Substitutions in a minibinder against a putative Pseudomonas lipoprotein

The target, a putative lipoprotein from Pseudomonas: MHVNGNKPAWNVNVSGKGMVLEREGLAPLALPYVEEKLPDGSFSVSSEANNQRIEIWVAPQRCVDSVNGSVQHLTAELRINGQAQRGCGYYGGSRDE

The starting binder: NNSNLSKEERLDLIFDFARQQILLARRAARRGSPRAIKKLIAGLKAVRDAGKFSALEISAFNAGISNARLALRRLRRRLRRSSGSHQ

This is the structural model for those sequences.
């Protein structure tokens, strides 16, 4: 699963084992996670690093990529100490349709 | 080094270890055992310090430690709230 946002640029690659967060101008972070279940098929993964709470919230909802206007299958939100940054995501493969 | 693991495989092993320590720390918190959580944190530090890990790999260990410390802080706060009696 891949999720990303813009302004500022961020991306996360999520595997079954953990996630790698990349943010504009910052060193990459490898974060182990514990998945939480939510009723609507959405989920969150959370971790703590550098005295900051880092959360990724993902939902199976239509999302228009702000860069290329493509429709993706996931909405995403990166929360760092309560500050939310929105994005889109997809599972696996190429996102071009 | 005697390992033939790829960088991705190495990171996956560290993730699995750190995730297991976090889950054990949360279980120990439910049991009310700060000592058990401290031992898990010490174990994470010992493994991190014993190896020659990349900066990315070290960040995974440090995130595991941070998550276990969160469980410890929450447990200690809960014990203070529930206690009319001092230990």
């Amino acid at each position: 699963m891949h999720v990303n946002g813009n302004k500022p640029a961020w991306n996360v690659n999520v595997s079954g084992k953990g996630m790698v967060l990349e943010r504009e101008g910052l060193a990459p972070l490898a974060l182990p996670y514990v998945e939480e279940k939510l009723p609507d098929g959405s989920f969150s993964v959370s971790s703590e690093a550098n005295n900051q709470r880092i959360e990724i919230w993902v939902a199976p909802q239509r999302c228009v990529d702000s860069v290329n206007g493509s429709v993706q299958h996931l909405t995403a939100e990166l929360r760092i100490n309560g500050q939310a940054q929105r994005g889109c995501g997809y599972y696996g493969g190429s996102r071009d349709e | 080094n005697n390992s033939n693991l790829s960088k991705e495989e190495r990171l996956d092993l560290i993730f699995d270890f750190a995730r297991q320590q976090i889950l054990l720390a949360r279980r120990a918190a439910r049991r009310g055992s700060p000592r058990a959580i401290k031992k898990l944190i010490a174990g994470l530090k010992a493994v991190r310090d014993a190896g020659k890990f990349s900066a990315l790999e070290i960040s995974a260990f440090n995130a595991g430690i941070s998550n276990a410390r969160l469980a410890l802080r929450r447990l200690r706060r809960r014990l203070r709230r529930s206690s009319g009696s001092h230990q």

All structures and binding effects here are computed, and none is measured.

The first step makes L11M and N67K in the starting binder, our initial reference. L11 packs on target A30, and N67 hydrogen-bonds to target S47 and the E48 backbone. Does the variant lose predicted affinity? Yes, a great deal, and the model cannot place it reliably. Lysine may be unable to reproduce the short amide's bonds, though either substitution could be responsible.

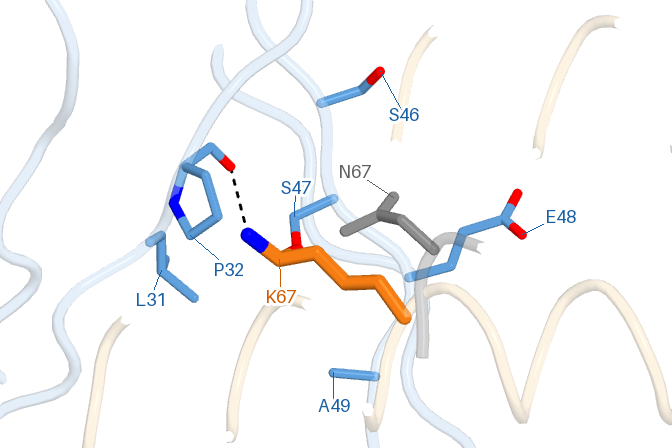
N67K is shown near target S47 and E48, with the old side chain gray, the new one orange and target residues blue. Each close-up shows one of several predicted models, with close polar atoms joined by dashes; only those that persist from model to model count as bonds in the text.

Next come L13V and F15L. In helix 1, L13 has no steady contact, while F15 lies against target K17, G18, A30, L31 and P32. Does the pair strengthen or weaken the modelled complex? It strengthens it, and becomes the reference. V13 stays off the target and L15 touches the same five residues. Perhaps leucine fits more easily than a rigid ring, but this step cannot divide the credit.

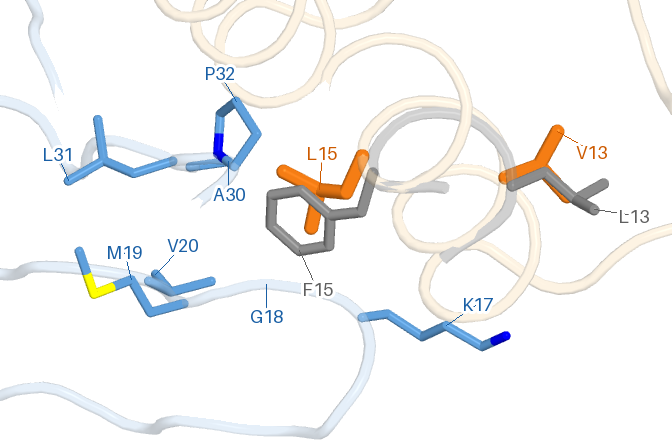
F15L and L13V are shown with target K17, G18 and A30 to P32.

Now take L15N with G64V. L15 covers that same patch, and G64 just grazes target P32. We need a binder at least as good as the reference, so does this one clear the bar? No, it is predicted to fall far short, with no dependable pose. A polar amide may suit the largely nonpolar patch poorly, or valine may crowd the space glycine leaves.

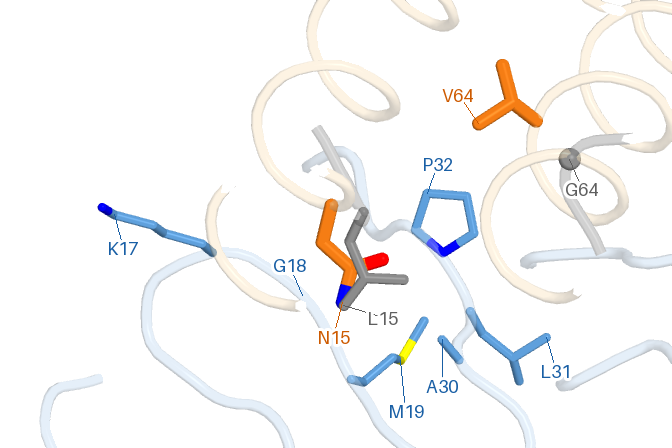
L15N and G64V are shown with target K17 to M19 and A30 to P32.

Binder R19 only brushes target P32 and Y33. What does R19Q mean for binding? Predicted binding is enhanced, and this is the new reference. Q19 packs on both residues and hydrogen-bonds to the Y33 backbone, while L15 loses touch with target K17 and P32. A neutral side chain of moderate length probably settles here better than a long, positive one near target K17.

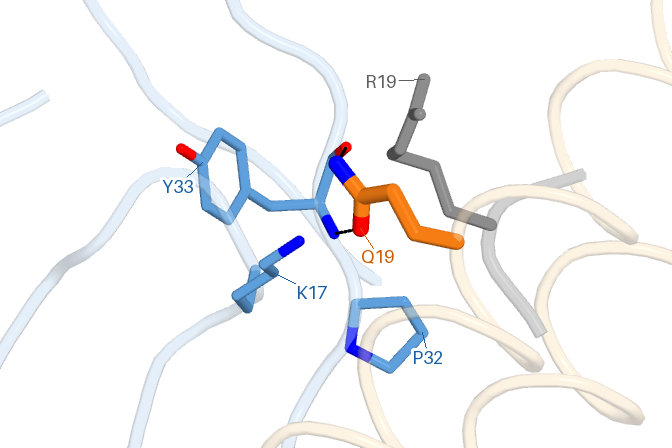
R19Q is shown with target K17, P32 and Y33.

In this reference, L11 makes only glancing contact with target V20 and A30. What is the impact of L11I? Computed binding strength is essentially unaffected, so L11 stays. I11 packs on target A30, and elsewhere L15 regains target P32 and Q19 reaches target K17. Either aliphatic shape seems adequate at this edge, and added contacts need not bring a gain.

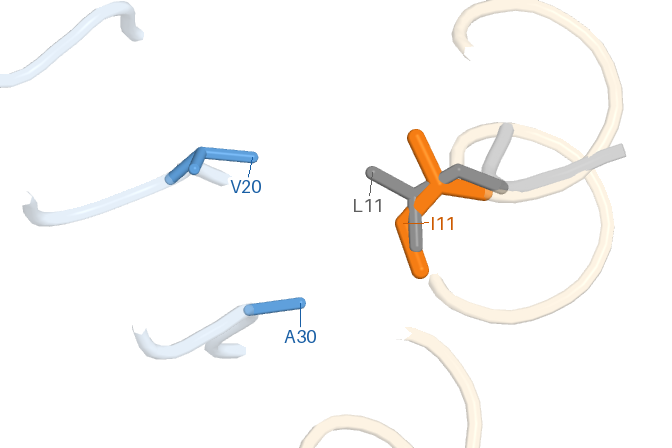
L11I is shown with target V20 and A30.

Consider D16S with S59T. D16 forms a salt bridge with target K17, while S59, in helix 3, packs on target L29 and hydrogen-bonds to the A30 backbone. Is the variant predicted to strengthen or weaken binding? To weaken it, and the reference stands. S16 hardly reaches K17, and T59 keeps the packing but loses the hydrogen bond. Threonine's extra methyl may misalign its hydroxyl, although the two losses cannot be separated here.

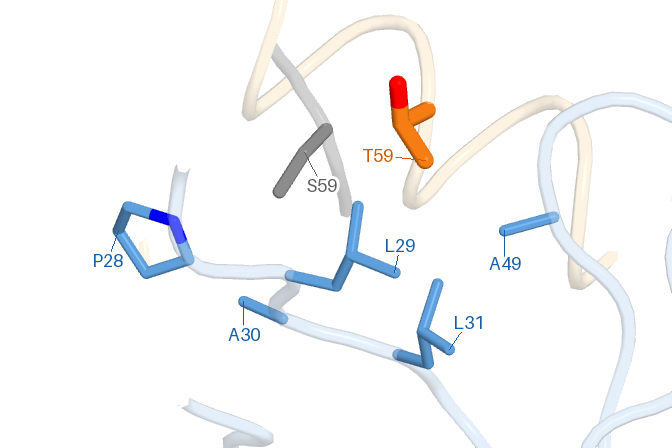
S59T is shown with target P28 to L31 and A49.

The next step pairs Q19N with R73Y. Q19 holds target P32 and Y33, and R73 has no steady contact in the reference. Is predicted affinity lost? Yes, and neither substitution is kept. N19 hydrogen-bonds to the backbones of target K17 and Y33 but no longer packs on Y33, and binder A60 leaves target A30. Y73 finds no lasting partner. The shorter amide may shift the binder unfavorably, if it is the cause.

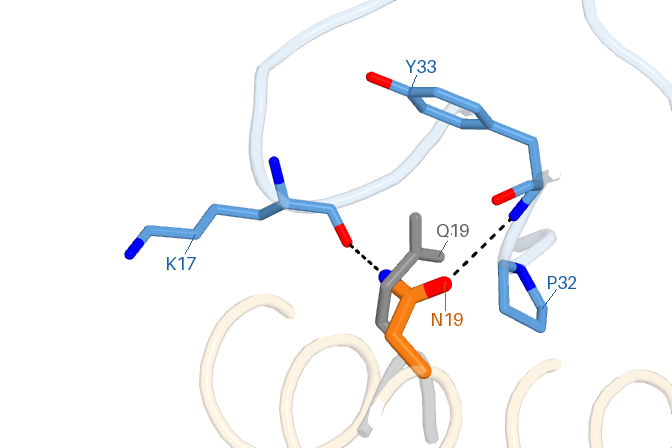
Q19N is shown with target K17, P32 and Y33.

L15 now packs on target G18, A30 and L31. Does restoring phenylalanine, L15F, strengthen or weaken the modelled complex? It weakens it greatly, so leucine stays. F15 touches more of the target, adding K17, M19 and P32, but binder Q19 loses target P32 and binder N67 loses its packing and hydrogen bond with target E48. The ring probably makes room for itself at the expense of both helices' other contacts.

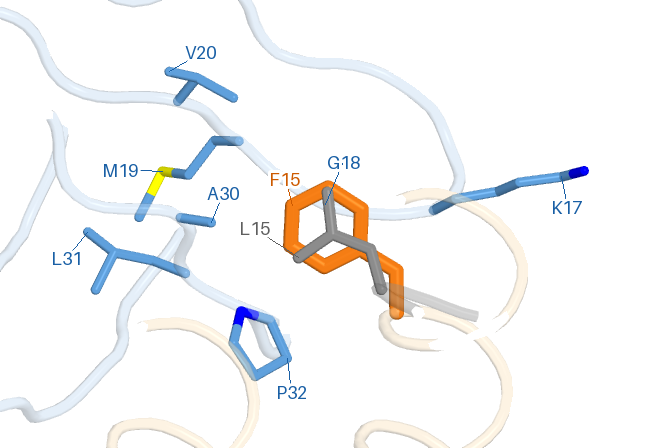
L15F is shown with target K17 to V20 and A30 to P32.

Now try E8Q and S59P. E8 has no steady contact, and S59 bonds to the target's A30 backbone. Does this variant at least match the reference? No, it is predicted to fall well below it. Q8 remains off the target, and P59 touches target L29 without the hydrogen bond. Binder L56 also loses target P28 and L29, and L15 loses target G18. Proline, with no hydroxyl and a tendency to distort helices, is the likelier culprit.

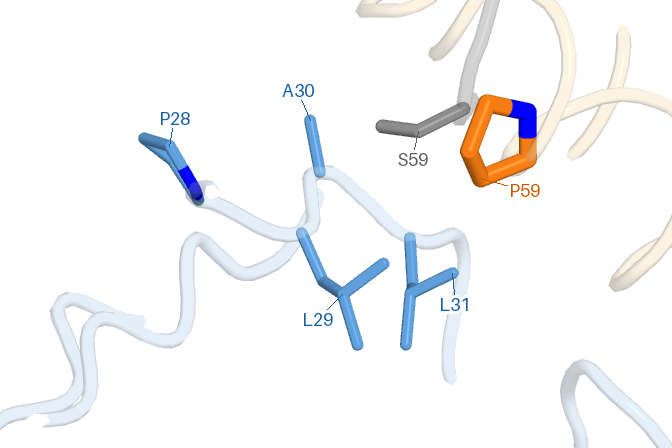
S59P is shown with target P28 to L31.

A18R and A63M replace two alanines, A18 resting on target P32 and A63 on target L31 and P32. What follows for binding? It is sharply reduced in the prediction, and the variant is dropped. No trustworthy pose emerges. Both alanines sit close against the target, so one or both long replacements probably lack room.

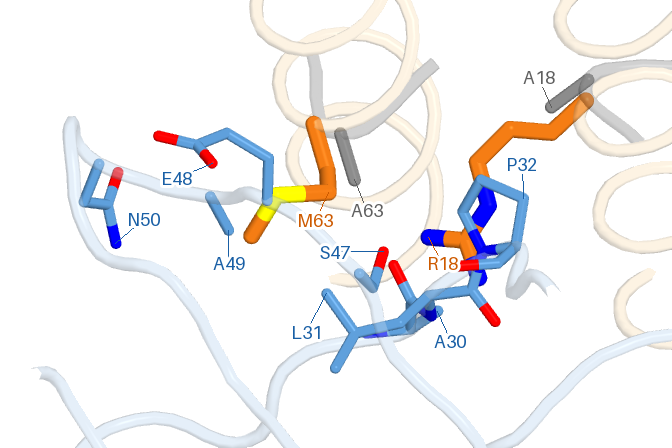
A63M and A18R are laid onto the earlier design's pose, with target A30 to P32 and S47 to N50.

Take L56E with A60F. L56 packs along target P28, L29 and A30, and A60 rests on A30. How does binding strength respond? It is predicted to drop steeply, leaving the reference unchanged. The model gives no reliable placement. A charge on a nonpolar patch could explain this, as could a ring in an alanine-sized space.

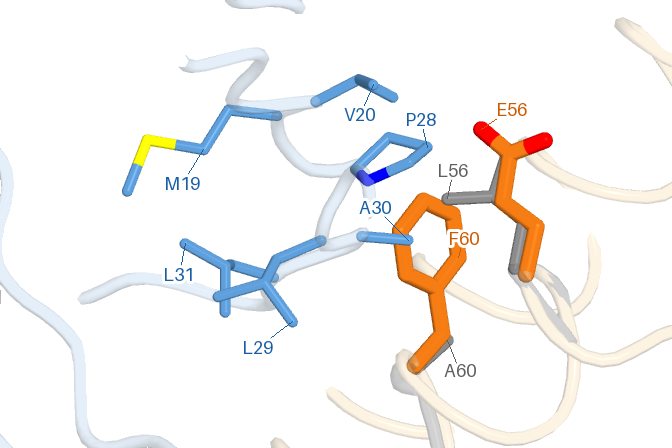
L56E and A60F are laid onto the earlier design's pose, with target M19, V20 and P28 to L31.

E8M and L56N change one residue with no steady contact and one that covers target P28 to A30. Is binding predicted to strengthen or weaken? To weaken greatly, and this variant is also set aside without a credible pose. Since E8 lies off the interface, suspicion falls on position 56, where even an uncharged polar residue may be a poor substitute for leucine.

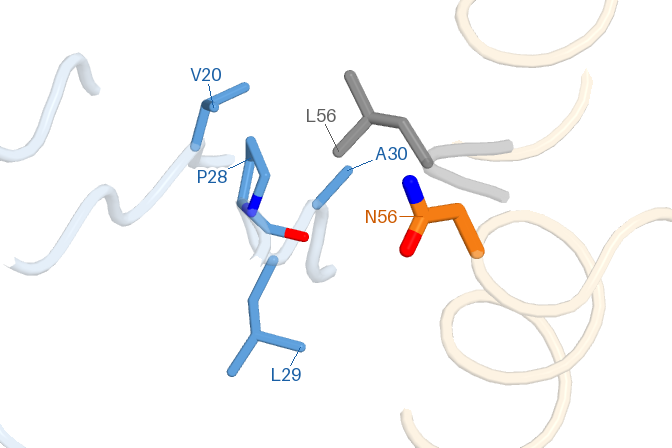
L56N is shown with target V20 and P28 to A30.

Here L15F is combined with S66A. L15 sits on target G18, A30 and L31, and S66 packs on target E48. Does the variant lose predicted affinity? Yes, heavily, and it is not kept. A66 still touches E48 and binder L23 gains target V34, but as F15 spreads out, Q19 again loses target P32. L15F alone causes a large loss, so we learn little about S66A.

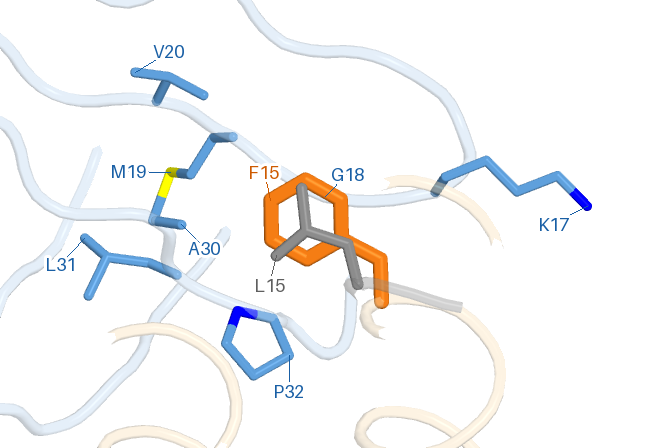
L15F is shown with target K17 to V20 and A30 to P32.

Next are D12P and A63F. D12 packs on target K17 and forms a salt bridge with target R95, while A63 lies against target L31 and P32. Is the modelled complex stronger or weaker? Much weaker, so the reference holds. The pose is too uncertain to read. Proline could disrupt helix 1 as well as removing the salt bridge, and phenylalanine could overfill position 63.

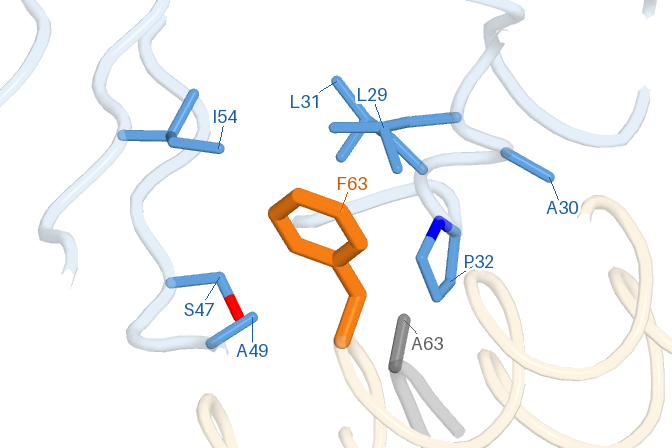
A63F is shown with target L29 to P32, S47, A49 and I54.

Now consider Q19M and A63S. Q19 packs on target P32 and Y33 and bonds to the Y33 backbone, and A63 packs on target L31 and P32. Is the variant at least as good as the reference? Yes, it roughly matches it in the prediction, without replacing it. Binder M19 loses the hydrogen bond but packs on target K17, P32 and Y33. S63 keeps its packing and adds hydrogen bonds to target S47 and the E48 backbone. Both may be tolerated because sizes change little, or a gain may offset a loss.

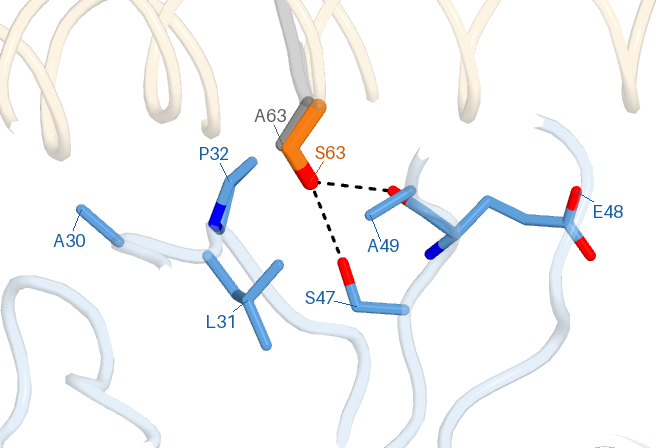
A63S is shown with target A30 to P32 and S47 to A49.

S66 packs on target E48, an acidic residue. What is the consequence of S66K? Predicted binding is reduced, and serine stays. K66 packs on E48 and hydrogen-bonds to target N51, and binder A60 gains a backbone hydrogen bond with target A30. No salt bridge with E48 appears, and the contacts do not explain the loss.

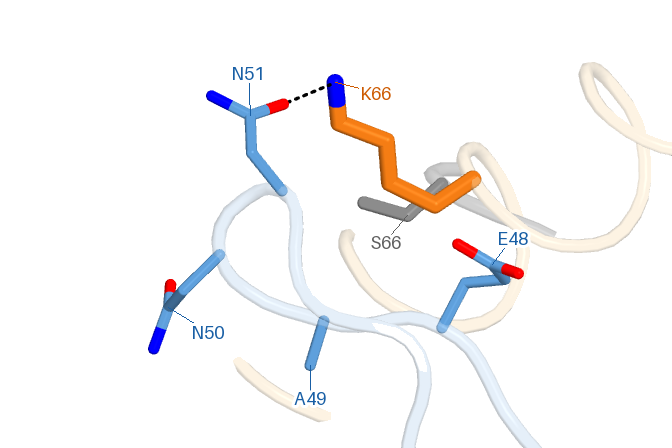
S66K is shown with target E48 to N51.

L11Y and L56Y replace two leucines, L11 skimming target V20 and A30 and L56 packing on target P28 to A30. What happens to binding strength? It falls steeply in the prediction, and both leucines are retained. The model finds no convincing arrangement. Both positions border target A30, where one or two bulky rings may not fit.

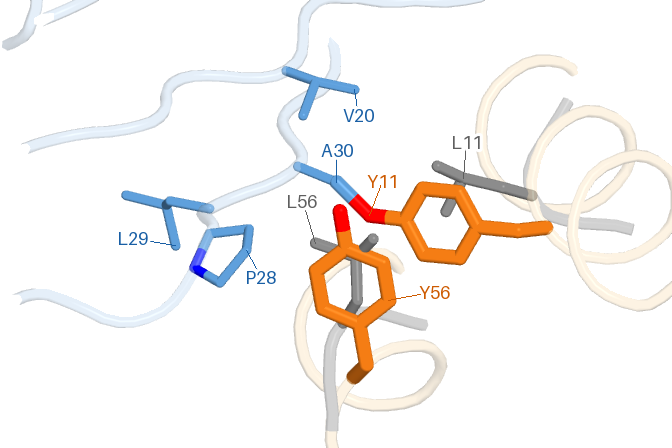
L56Y and L11Y are shown with target V20 and P28 to A30.

Then take L11N with D16W. L11 lightly touches target V20 and A30, and D16 pairs with target K17. Should we expect stronger or weaker binding? Far weaker, by the prediction, so the reference remains. N11 has no steady contact, and W16 replaces the salt bridge with packing and a backbone hydrogen bond to K17. Binder A60 also loses target A30. Lost nonpolar cover around A30 or tryptophan's bulk may be to blame.

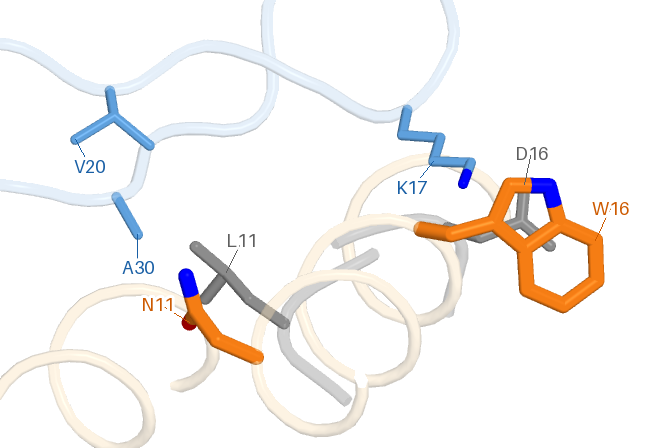
D16W and L11N are shown with target K17, V20 and A30.

Now combine D16S with S66E. D16 makes its salt bridge with target K17, and S66 packs on target E48. Is predicted affinity lost? No, it rises, and the variant becomes the reference. S16 scarcely touches K17, but E66 packs on target E48 and A49 and hydrogen-bonds to the backbones of target N50 and N51. L15 regains target P32, and A60 gains a backbone bond with target A30. The carboxylate probably suits the loop's backbone NH groups, which lysine's amine cannot accept bonds from, though neither substitution is tested alone.

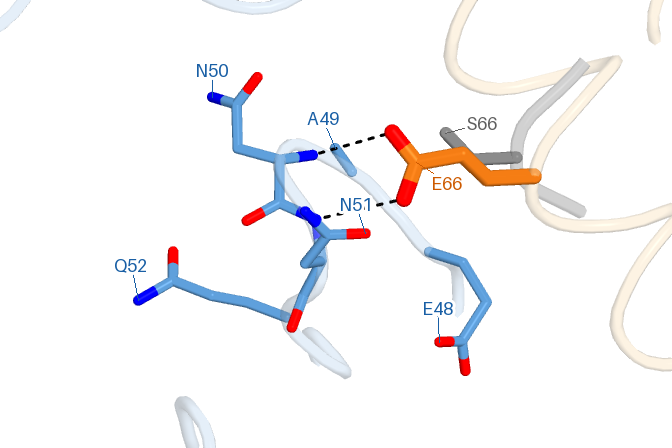
S66E is shown with target E48 to Q52.

This last reference is the best design overall. It carries L13V, F15L, D16S, R19Q and S66E, and is predicted to bind far better than the start, with a confidently modelled interface.

Its sequence: NNSNLSKEERLDVILSFAQQQILLARRAARRGSPRAIKKLIAGLKAVRDAGKFSALEISAFNAGIENARLALRRLRRRLRRSSGSHQ

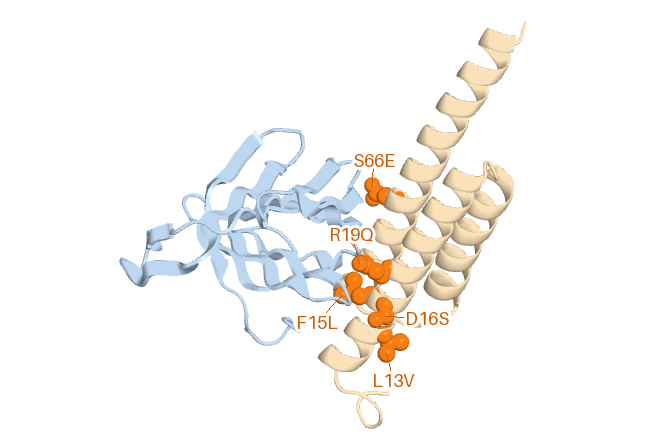
The final complex has the target in pale blue, the binder in pale orange and the side chains that differ from the start as orange spheres.

So what does this target want? Over its largely nonpolar stretch from P28 to P32, the predictions favor aliphatic side chains of modest size: leucine at binder positions 15 and 56, and leucine or isoleucine at 11. They favor keeping binder positions 18, 60, 63 and 64 small, although that evidence comes from paired substitutions. Binder I22 and R26 also pack on target P32 and V34, but are untested.

Around this core, the favored designs reach for the target's backbone, with binder Q19 bonding to Y33, S59 to A30, N67 to E48, and E66 to N50 and N51. Methionine at 19 appears tolerable alongside serine at 63, and the salt bridge from binder D16 is dispensable alongside E66.

The predictions argue most directly against phenylalanine at 15 and lysine at 66. Less certainly, they argue against prolines in the contacting helices, polar residues at 11, 15 or 56, and bulky side chains near target A30 and P32. Throughout, a close fit seems to matter more than touching additional residues.